Mutations in a nanobody designed against an Acinetobacter polymer-forming cytoskeletal protein

Target sequence, possibly a single domain of the protein: MLNIENNLIIHEKIDQDVTILKGGFLTLHGQITRNLYIQAGGTAVIHGMVVENLYIDPQGTAIVNGMVCKDVLNKGSFSATGMVCGNVINLSKD

Starting nanobody, numbered sequentially along the chain: EVQLVESGGGLVQPGGSLRLSCAASGRLSNIQFMAWFRQAPGQEREFVAGIFLKDGSKLYADSVRGRFTNSRDNSKNTLYLQMNSLRAEDTAVYYCAALEFSEDVDIGKYDFYPYWGQGTLVTVSS

This is the structural model for those sequences.
Amino acid sequence: MLNIENNLIIHEKIDQDVTILKGGFLTLHGQITRNLYIQAGGTAVIHGMVVENLYIDPQGTAIVNGMVCKDVLNKGSFSATGMVCGNVINLSKD
Amino acid sequence: EVQLVESGGGLVQPGGSLRLSCAASGRLSNIQFMAWFRQAPGQEREFVAGIFLKDGSKLYADSVRGRFTNSRDNSKNTLYLQMNSLRAEDTAVYYCAALEFSEDVDIGKYDFYPYWGQGTLVTVSS
């Protein structure tokens, strides 16, 4: 599990689950070969790929311009100009 | 001040193995990521492998994934690069580098790294 709490740009392949903590901001051009988790106050901008699921906690933010190969489970803020191959499941109130 | 000293370079045949070491000393408390870069003649330094010091998570350039293994000995502040299945195109000067996360950084770009070792030459030739 890679925990990100800083502002990072990554073009490489990440062969593990990734969690964005409060204050973290990931700009991903490479791949996460597993799941991506976004905690409250975390942000991810995905130009590359998340091979499995994307999980967004309340107050977490994700923008997918690339691809999520499975599902998005959104309890926070989610937008996409790219592709979600599975389902987008919105669990936040309103 | 941060000091990085590489060792372990040498001449090796294609298909062989070599292990590089990078001993880190000085004020390491603000270092969050350490990396290996390499530079072939006429080229810029390119990212090879890196490790997040907090949780030990590792990253690799696509050209070395599956062949190189990055590791760290926390007790000695030493970074290792185990290089297996070496090819002629792996010939380069290999540098150890260290990074502080003080603003937005691209961990794959050498321009963001303030601390560097002297380099150790790896030659892969029959």

All structures and outcomes below are computed predictions, and none has been measured experimentally.

Round 1. The starting design, the first reference, receives K54->R and S57->Y in CDR2 and F101->M in CDR3. K54 forms a salt bridge with target E5, S57 touches target L2 and hydrogen-bonds to Q16, and F101 rests against target N6 and L8. Computed binding goes down sharply. The model cannot place the variant reliably, and the three mutations cannot be judged separately.

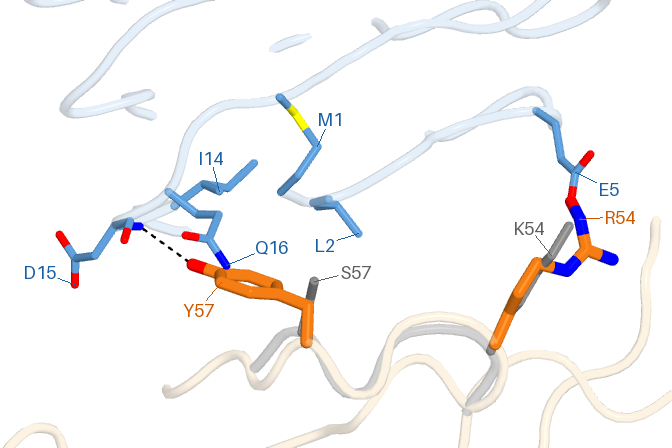
S57->Y and K54->R near target M1, L2, E5, I14, D15 and Q16, with old side chains gray, new ones orange and target residues blue. The close-ups each come from a single predicted structure, whose polar contacts are dashed; a bond that most other predictions lack is treated as absent in the text.

Round 2. D55->E lengthens an acidic CDR2 side chain that touches target L2 and hydrogen-bonds to the backbone of N3. Predicted binding is improved, and this variant becomes the reference. E55 keeps the L2 contact but lacks the hydrogen bond. The extra methylene may sit more comfortably against the leucine, although no new contact accounts for the gain.

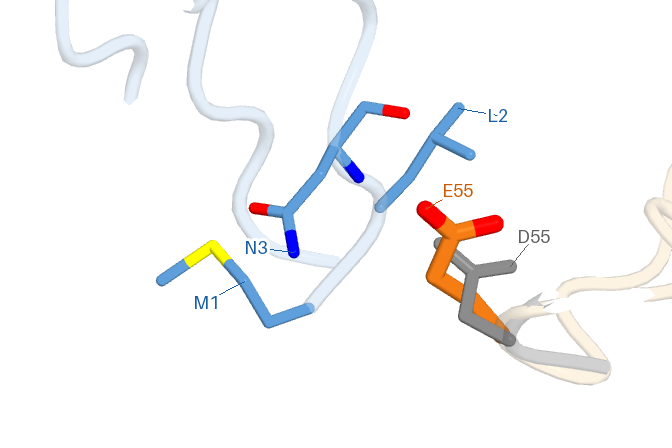
D55->E beside target M1, L2 and N3.

Round 3. E55->S is combined with F101->E and D106->V in CDR3. E55 lies against target L2 and F101 against N6 and L8, while D106 touches target I9 and hydrogen-bonds to H11. The variant underperforms badly in silico, and no convincing complex emerges. Placing a charge beside target L8 could be costly, but either of the other mutations might also be responsible.

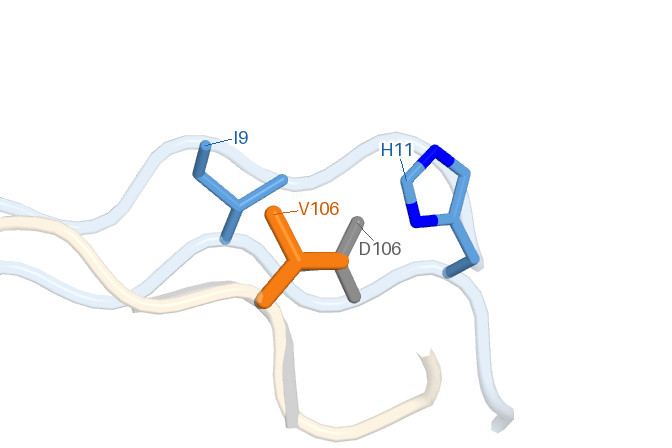
D106->V, laid onto the reference pose, with target I9 and H11.

Round 4. V105->L alters a CDR3 residue whose backbone hydrogen-bonds to the backbone of target N7 and I9, as in a β-sheet. Predicted binding is greatly reduced. L105 preserves those bonds and reaches target L8, but binder F101 loses its own contact with L8. The longer side chain appears to compete with the phenylalanine, and β-branched valine is also generally better suited to a strand.

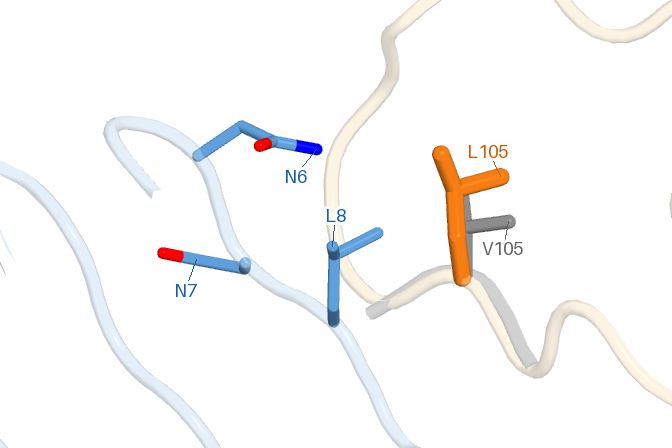
V105->L with target N6, N7 and L8.

Round 5. K54->L puts a hydrophobic side chain in place of the CDR2 lysine that pairs with target E5. By the model, the variant is much less likely to bind. L54 makes no lasting contact with the target. Losing the salt bridge may contribute in this background, though leucine may simply be a poor fit for a polar location.

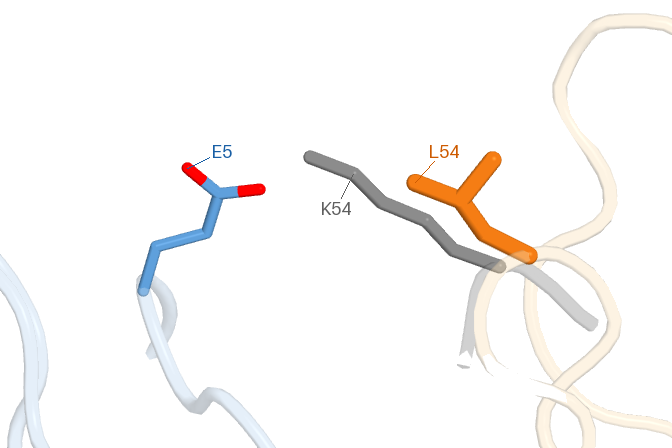
K54->L and target E5.

Round 6. K54->Y and L59->P in CDR2 accompany G108->L in CDR3. K54 pairs with target E5, L59 leans on target I14, and G108 only grazes target E12. Computed binding falls steeply, leaving the binding mode uncertain. Proline removes a backbone hydrogen-bond donor and leucine adds bulk where there was no side chain, but no single cause can be assigned.

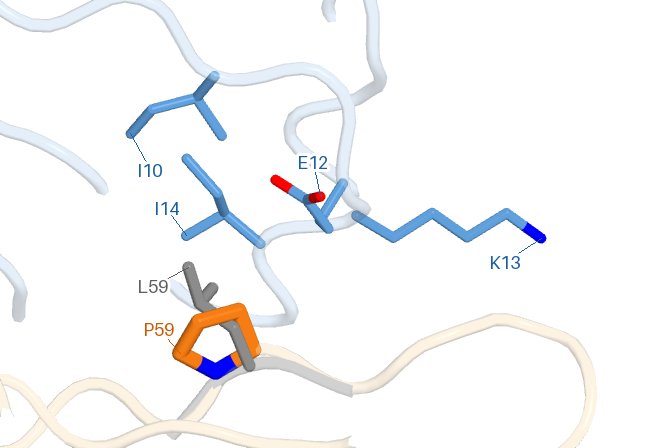
L59->P, laid onto the reference pose, with target I10, E12, K13 and I14.

Round 7. E55->L exchanges the CDR2 glutamate lying against target L2 for an aliphatic residue. Predicted binding is strongly reduced, and the model finds no dependable pose. Although its neighbour on the target is a leucine, this position evidently needs something other than hydrophobicity alone, perhaps a polar group at the end of the side chain.

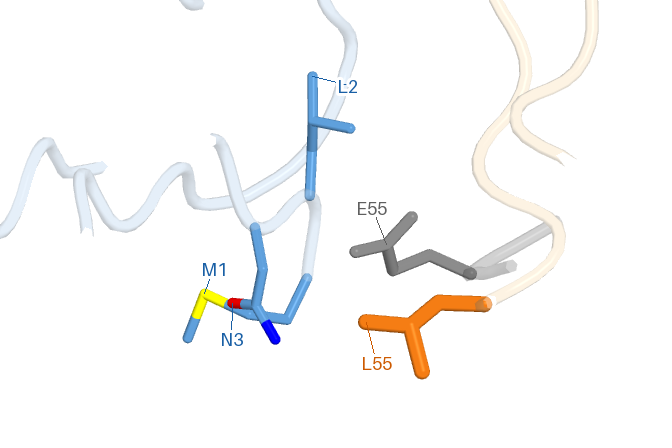
E55->L near target M1, L2 and N3.

Round 8. This variant carries K58->A in CDR2 with F101->M and D106->R in CDR3. K58 brushes target Q16, F101 contacts target N6 and L8, and D106 touches target I9 and hydrogen-bonds to H11. It underperforms the reference in silico. A58 remains marginal, M101 keeps N6 but loses L8, and R106 lies against I9 and H11 without the hydrogen bond. New hydrogen bonds join binder Q32 and S102 to target N6, and the backbone of binder D104 to that of target N7. These apparently fail to compensate, though the share of each mutation is unknown.

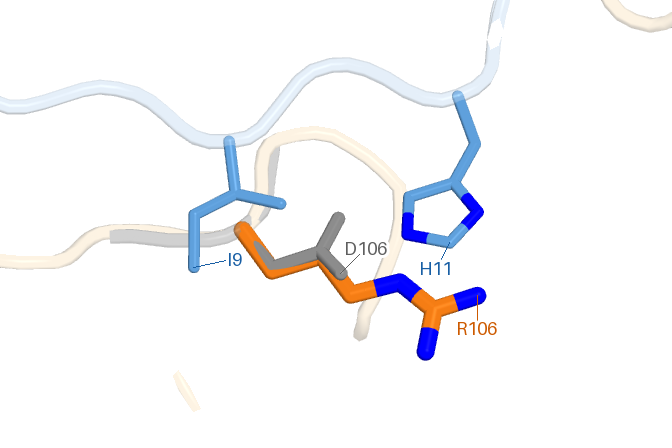
D106->R with target I9 and H11.

Round 9. D106->L is made alone, at the CDR3 aspartate that touches target I9 and hydrogen-bonds to H11. Computed binding goes down by a wide margin, and the nanobody has no well-defined placement. Leucine might seem a match for I9, but it cannot hydrogen-bond to the histidine. The polar interaction is probably the more valuable one, consistent with the valine and arginine variants.

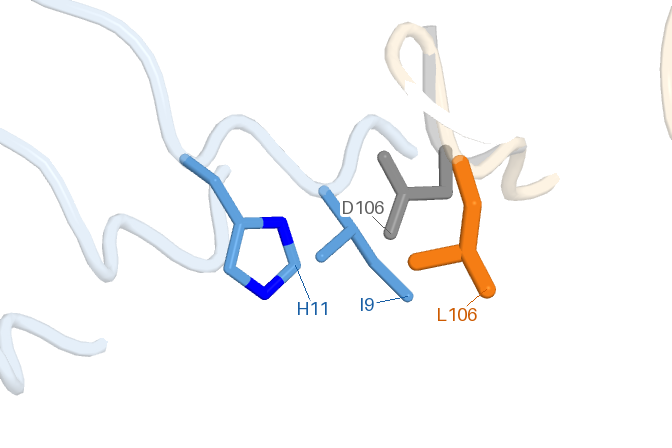
D106->L, laid onto the reference pose, with target I9 and H11.

Round 10. F52->Y and E55->D in CDR2 are joined by F101->Y in CDR3. F52 contacts target L2 and L8, E55 contacts L2, and F101 contacts N6 and L8. The model rates the variant far less likely to bind and settles on no credible pose. Aspartate at 55 supported a complex in the starting design, so suspicion falls on the added hydroxyls near the target's leucines, although neither tyrosine is tested alone.

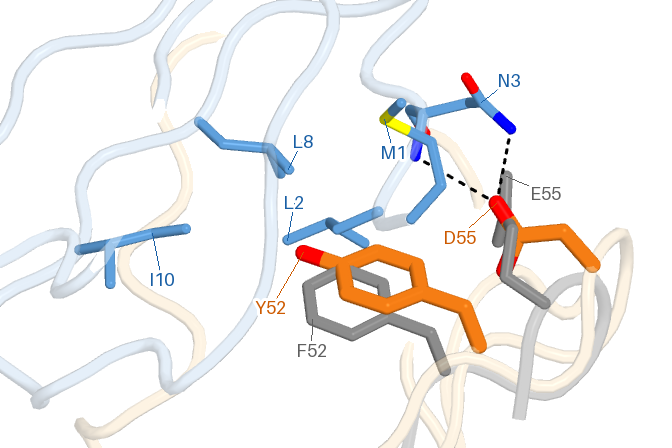
F52->Y and E55->D with target M1, L2, N3, L8 and I10.

Round 11. L59->F introduces an aromatic ring at the CDR2 position that leans on target I14. Predicted binding drops heavily. With no trustworthy pose there are no new contacts to inspect, but a rigid ring may fit this site less well than leucine does.

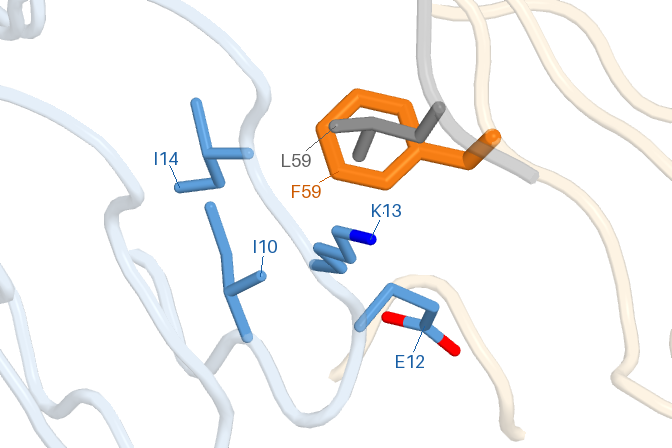
L59->F with target I10, E12, K13 and I14.

Round 12. F101->Q replaces the CDR3 ring resting on target N6 and L8 with an amide. Computed binding goes down. Q101 gives up both contacts and hydrogen-bonds to target E5, while binder Q32 and S102 gain hydrogen bonds to target N6. As in round 8, added polar contacts do not seem to make up for losing the nonpolar contact with L8.

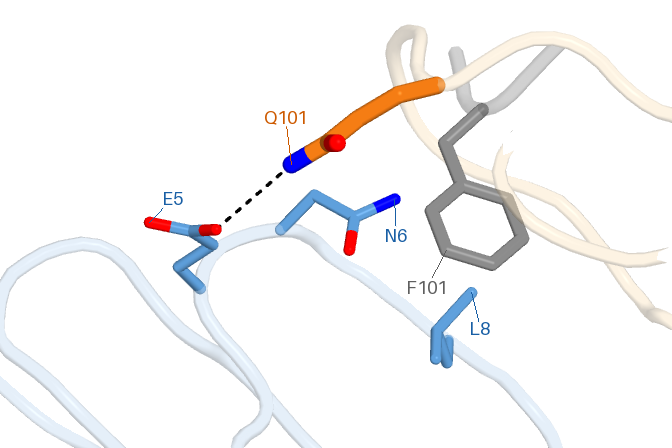
F101->Q with target E5, N6 and L8.

Round 13. E55->N shortens and neutralizes the CDR2 side chain next to target L2. The variant underperforms severely in silico, with no reliable docking arrangement. Asparagine resembles the original aspartate in size, which suggests that the negative charge helps here, although the contacts reveal no salt bridge to explain why.

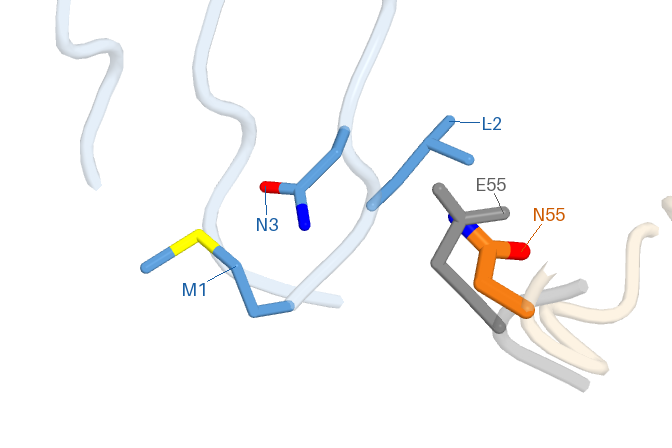
E55->N beside target M1, L2 and N3.

Round 14. S57->V replaces the CDR2 serine that touches target L2 and hydrogen-bonds to Q16. Computed binding goes up, and the mutation is carried into the new reference. V57 packs against both L2 and Q16, plausibly extending the nonpolar surface around L2 with little added bulk. Binder E55 gains a hydrogen bond to the backbone of target N3. The salt bridge between binder K54 and target E5 disappears, so it is apparently dispensable in this background.

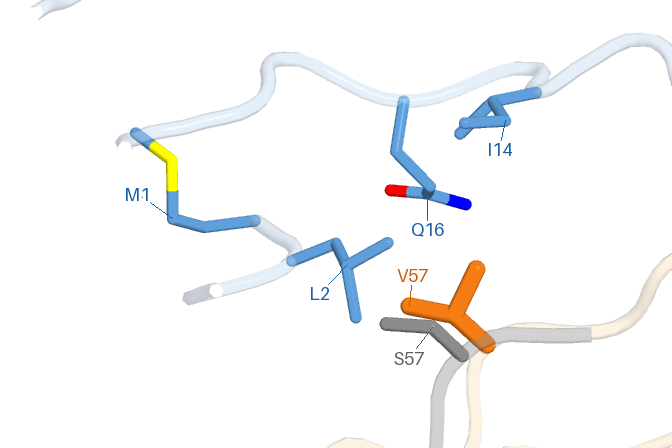
S57->V with target M1, L2, I14 and Q16.

Round 15. F52->I substitutes a branched aliphatic residue for the CDR2 ring that spans target L2 and L8. Predicted binding is reduced drastically, and the pose becomes indeterminate. Isoleucine is also hydrophobic, so the size and flat shape of phenylalanine probably matter for covering both leucines.

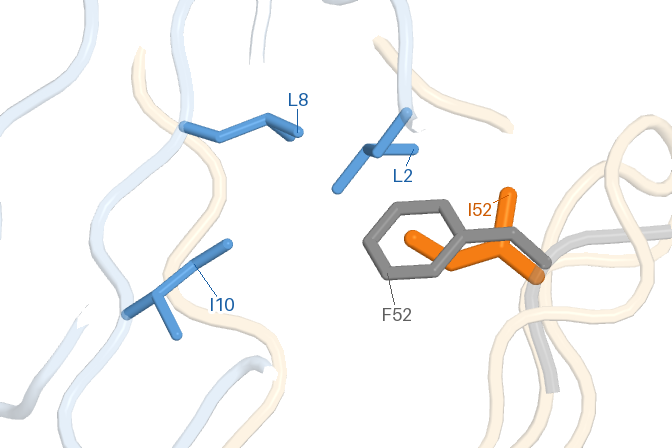
F52->I with target L2, L8 and I10.

Round 16. L59->F is tried again, now alongside V57, in a reference where L59 touches target E12 and I14. By the model, this variant is much less likely to bind. F59 keeps both contacts and adds target I10, and binder framework residue R65 is no longer close to the like charge of target K13. Both changes look favorable, so the contacts do not explain the loss, but the result agrees with round 11.

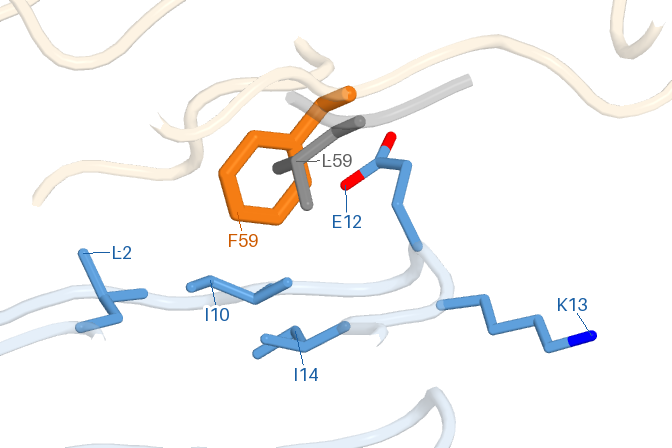
L59->F with target L2, I10, E12, K13 and I14.

Round 17. E55->W places a large aromatic residue where the CDR2 glutamate touches target L2 and hydrogen-bonds to the backbone of N3. The variant underperforms in silico. W55 retains both interactions and also packs against N3, which may be why the loss is milder than with leucine or asparagine, although the background differs too. The remaining deficit fits a preference for an acidic residue.

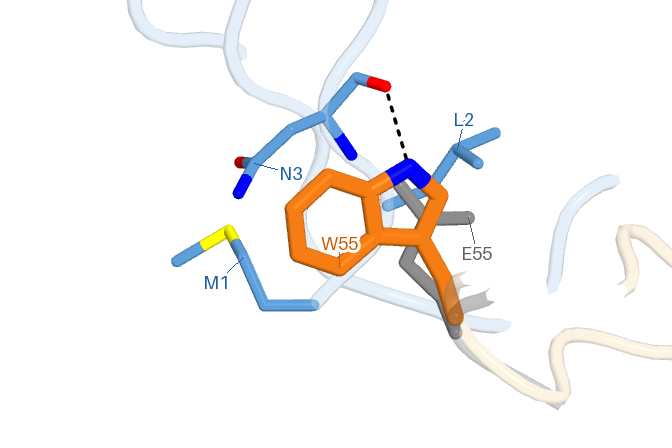
E55->W near target M1, L2 and N3.

Round 18. L99->V, E103->G and D104->E all fall in CDR3. L99 has no persistent target contact, E103 skims target N7, and D104 hydrogen-bonds to N7. Predicted binding is improved, and all three mutations are kept. V99 stays clear of the target and G103 remains peripheral, while E104 trades the hydrogen bond for packing against N7 and I9. The longer side chain may cover the target strand better, or the other two mutations may ease the loop's conformation; their effects are not separated.

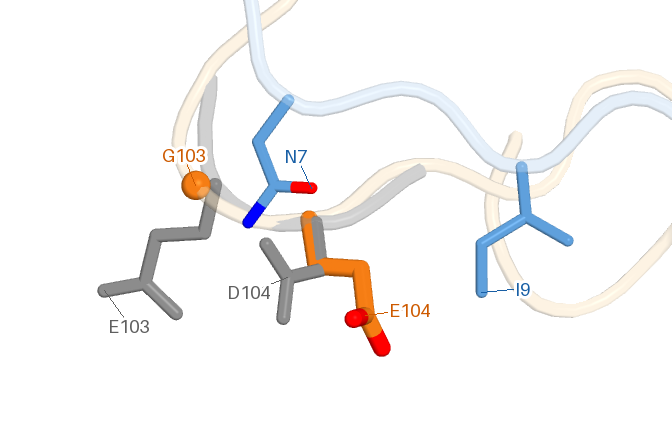
D104->E and E103->G with target N7 and I9.

The round 18 variant is the best design overall, carrying D55->E, S57->V, L99->V, E103->G and D104->E. It far outperforms the starting nanobody in silico, and its interface is predicted with confidence.

Final sequence: EVQLVESGGGLVQPGGSLRLSCAASGRLSNIQFMAWFRQAPGQEREFVAGIFLKEGVKLYADSVRGRFTNSRDNSKNTLYLQMNSLRAEDTAVYYCAAVEFSGEVDIGKYDFYPYWGQGTLVTVSS

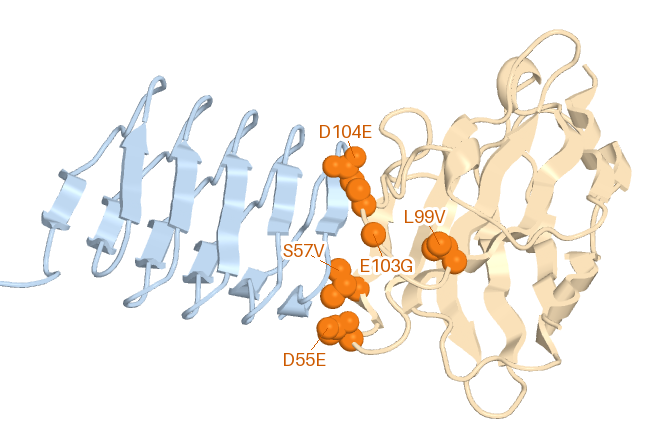
The whole final complex, with the target pale blue, the binder pale orange and side chains that differ from the start as orange spheres.

The predictions favor a binder that pairs with the target's N7 to I10 strand and covers target L2 and L8. In CDR3, V105 and I107 supply the backbone hydrogen bonds, with I107 also touching target I10. Valine is preferred to leucine at 105, and aspartate at 106 provides a hydrogen bond to target H11. Glutamate at 104 fits against target N7 and I9, though its individual benefit is unresolved.

Around the two target leucines, the model prefers phenylalanine at binder positions 52 and 101, a small nonpolar valine at 57, and an acid at 55, with glutamate ahead of aspartate. Binder L59 suits target E12 and I14. From the framework, F47 touches target E12, and R65 forms a salt bridge with D15 and a hydrogen bond to the backbone of K13, but neither is varied.

The predictions argue against leucine at binder positions 54, 55, 105 and 106, asparagine or tryptophan at 55, isoleucine at 52, phenylalanine at 59 and glutamine at 101. Extra contacts alone are a poor guide: every variant whose model shows F101's contact with target L8 lost has lower computed binding, whatever it gains elsewhere.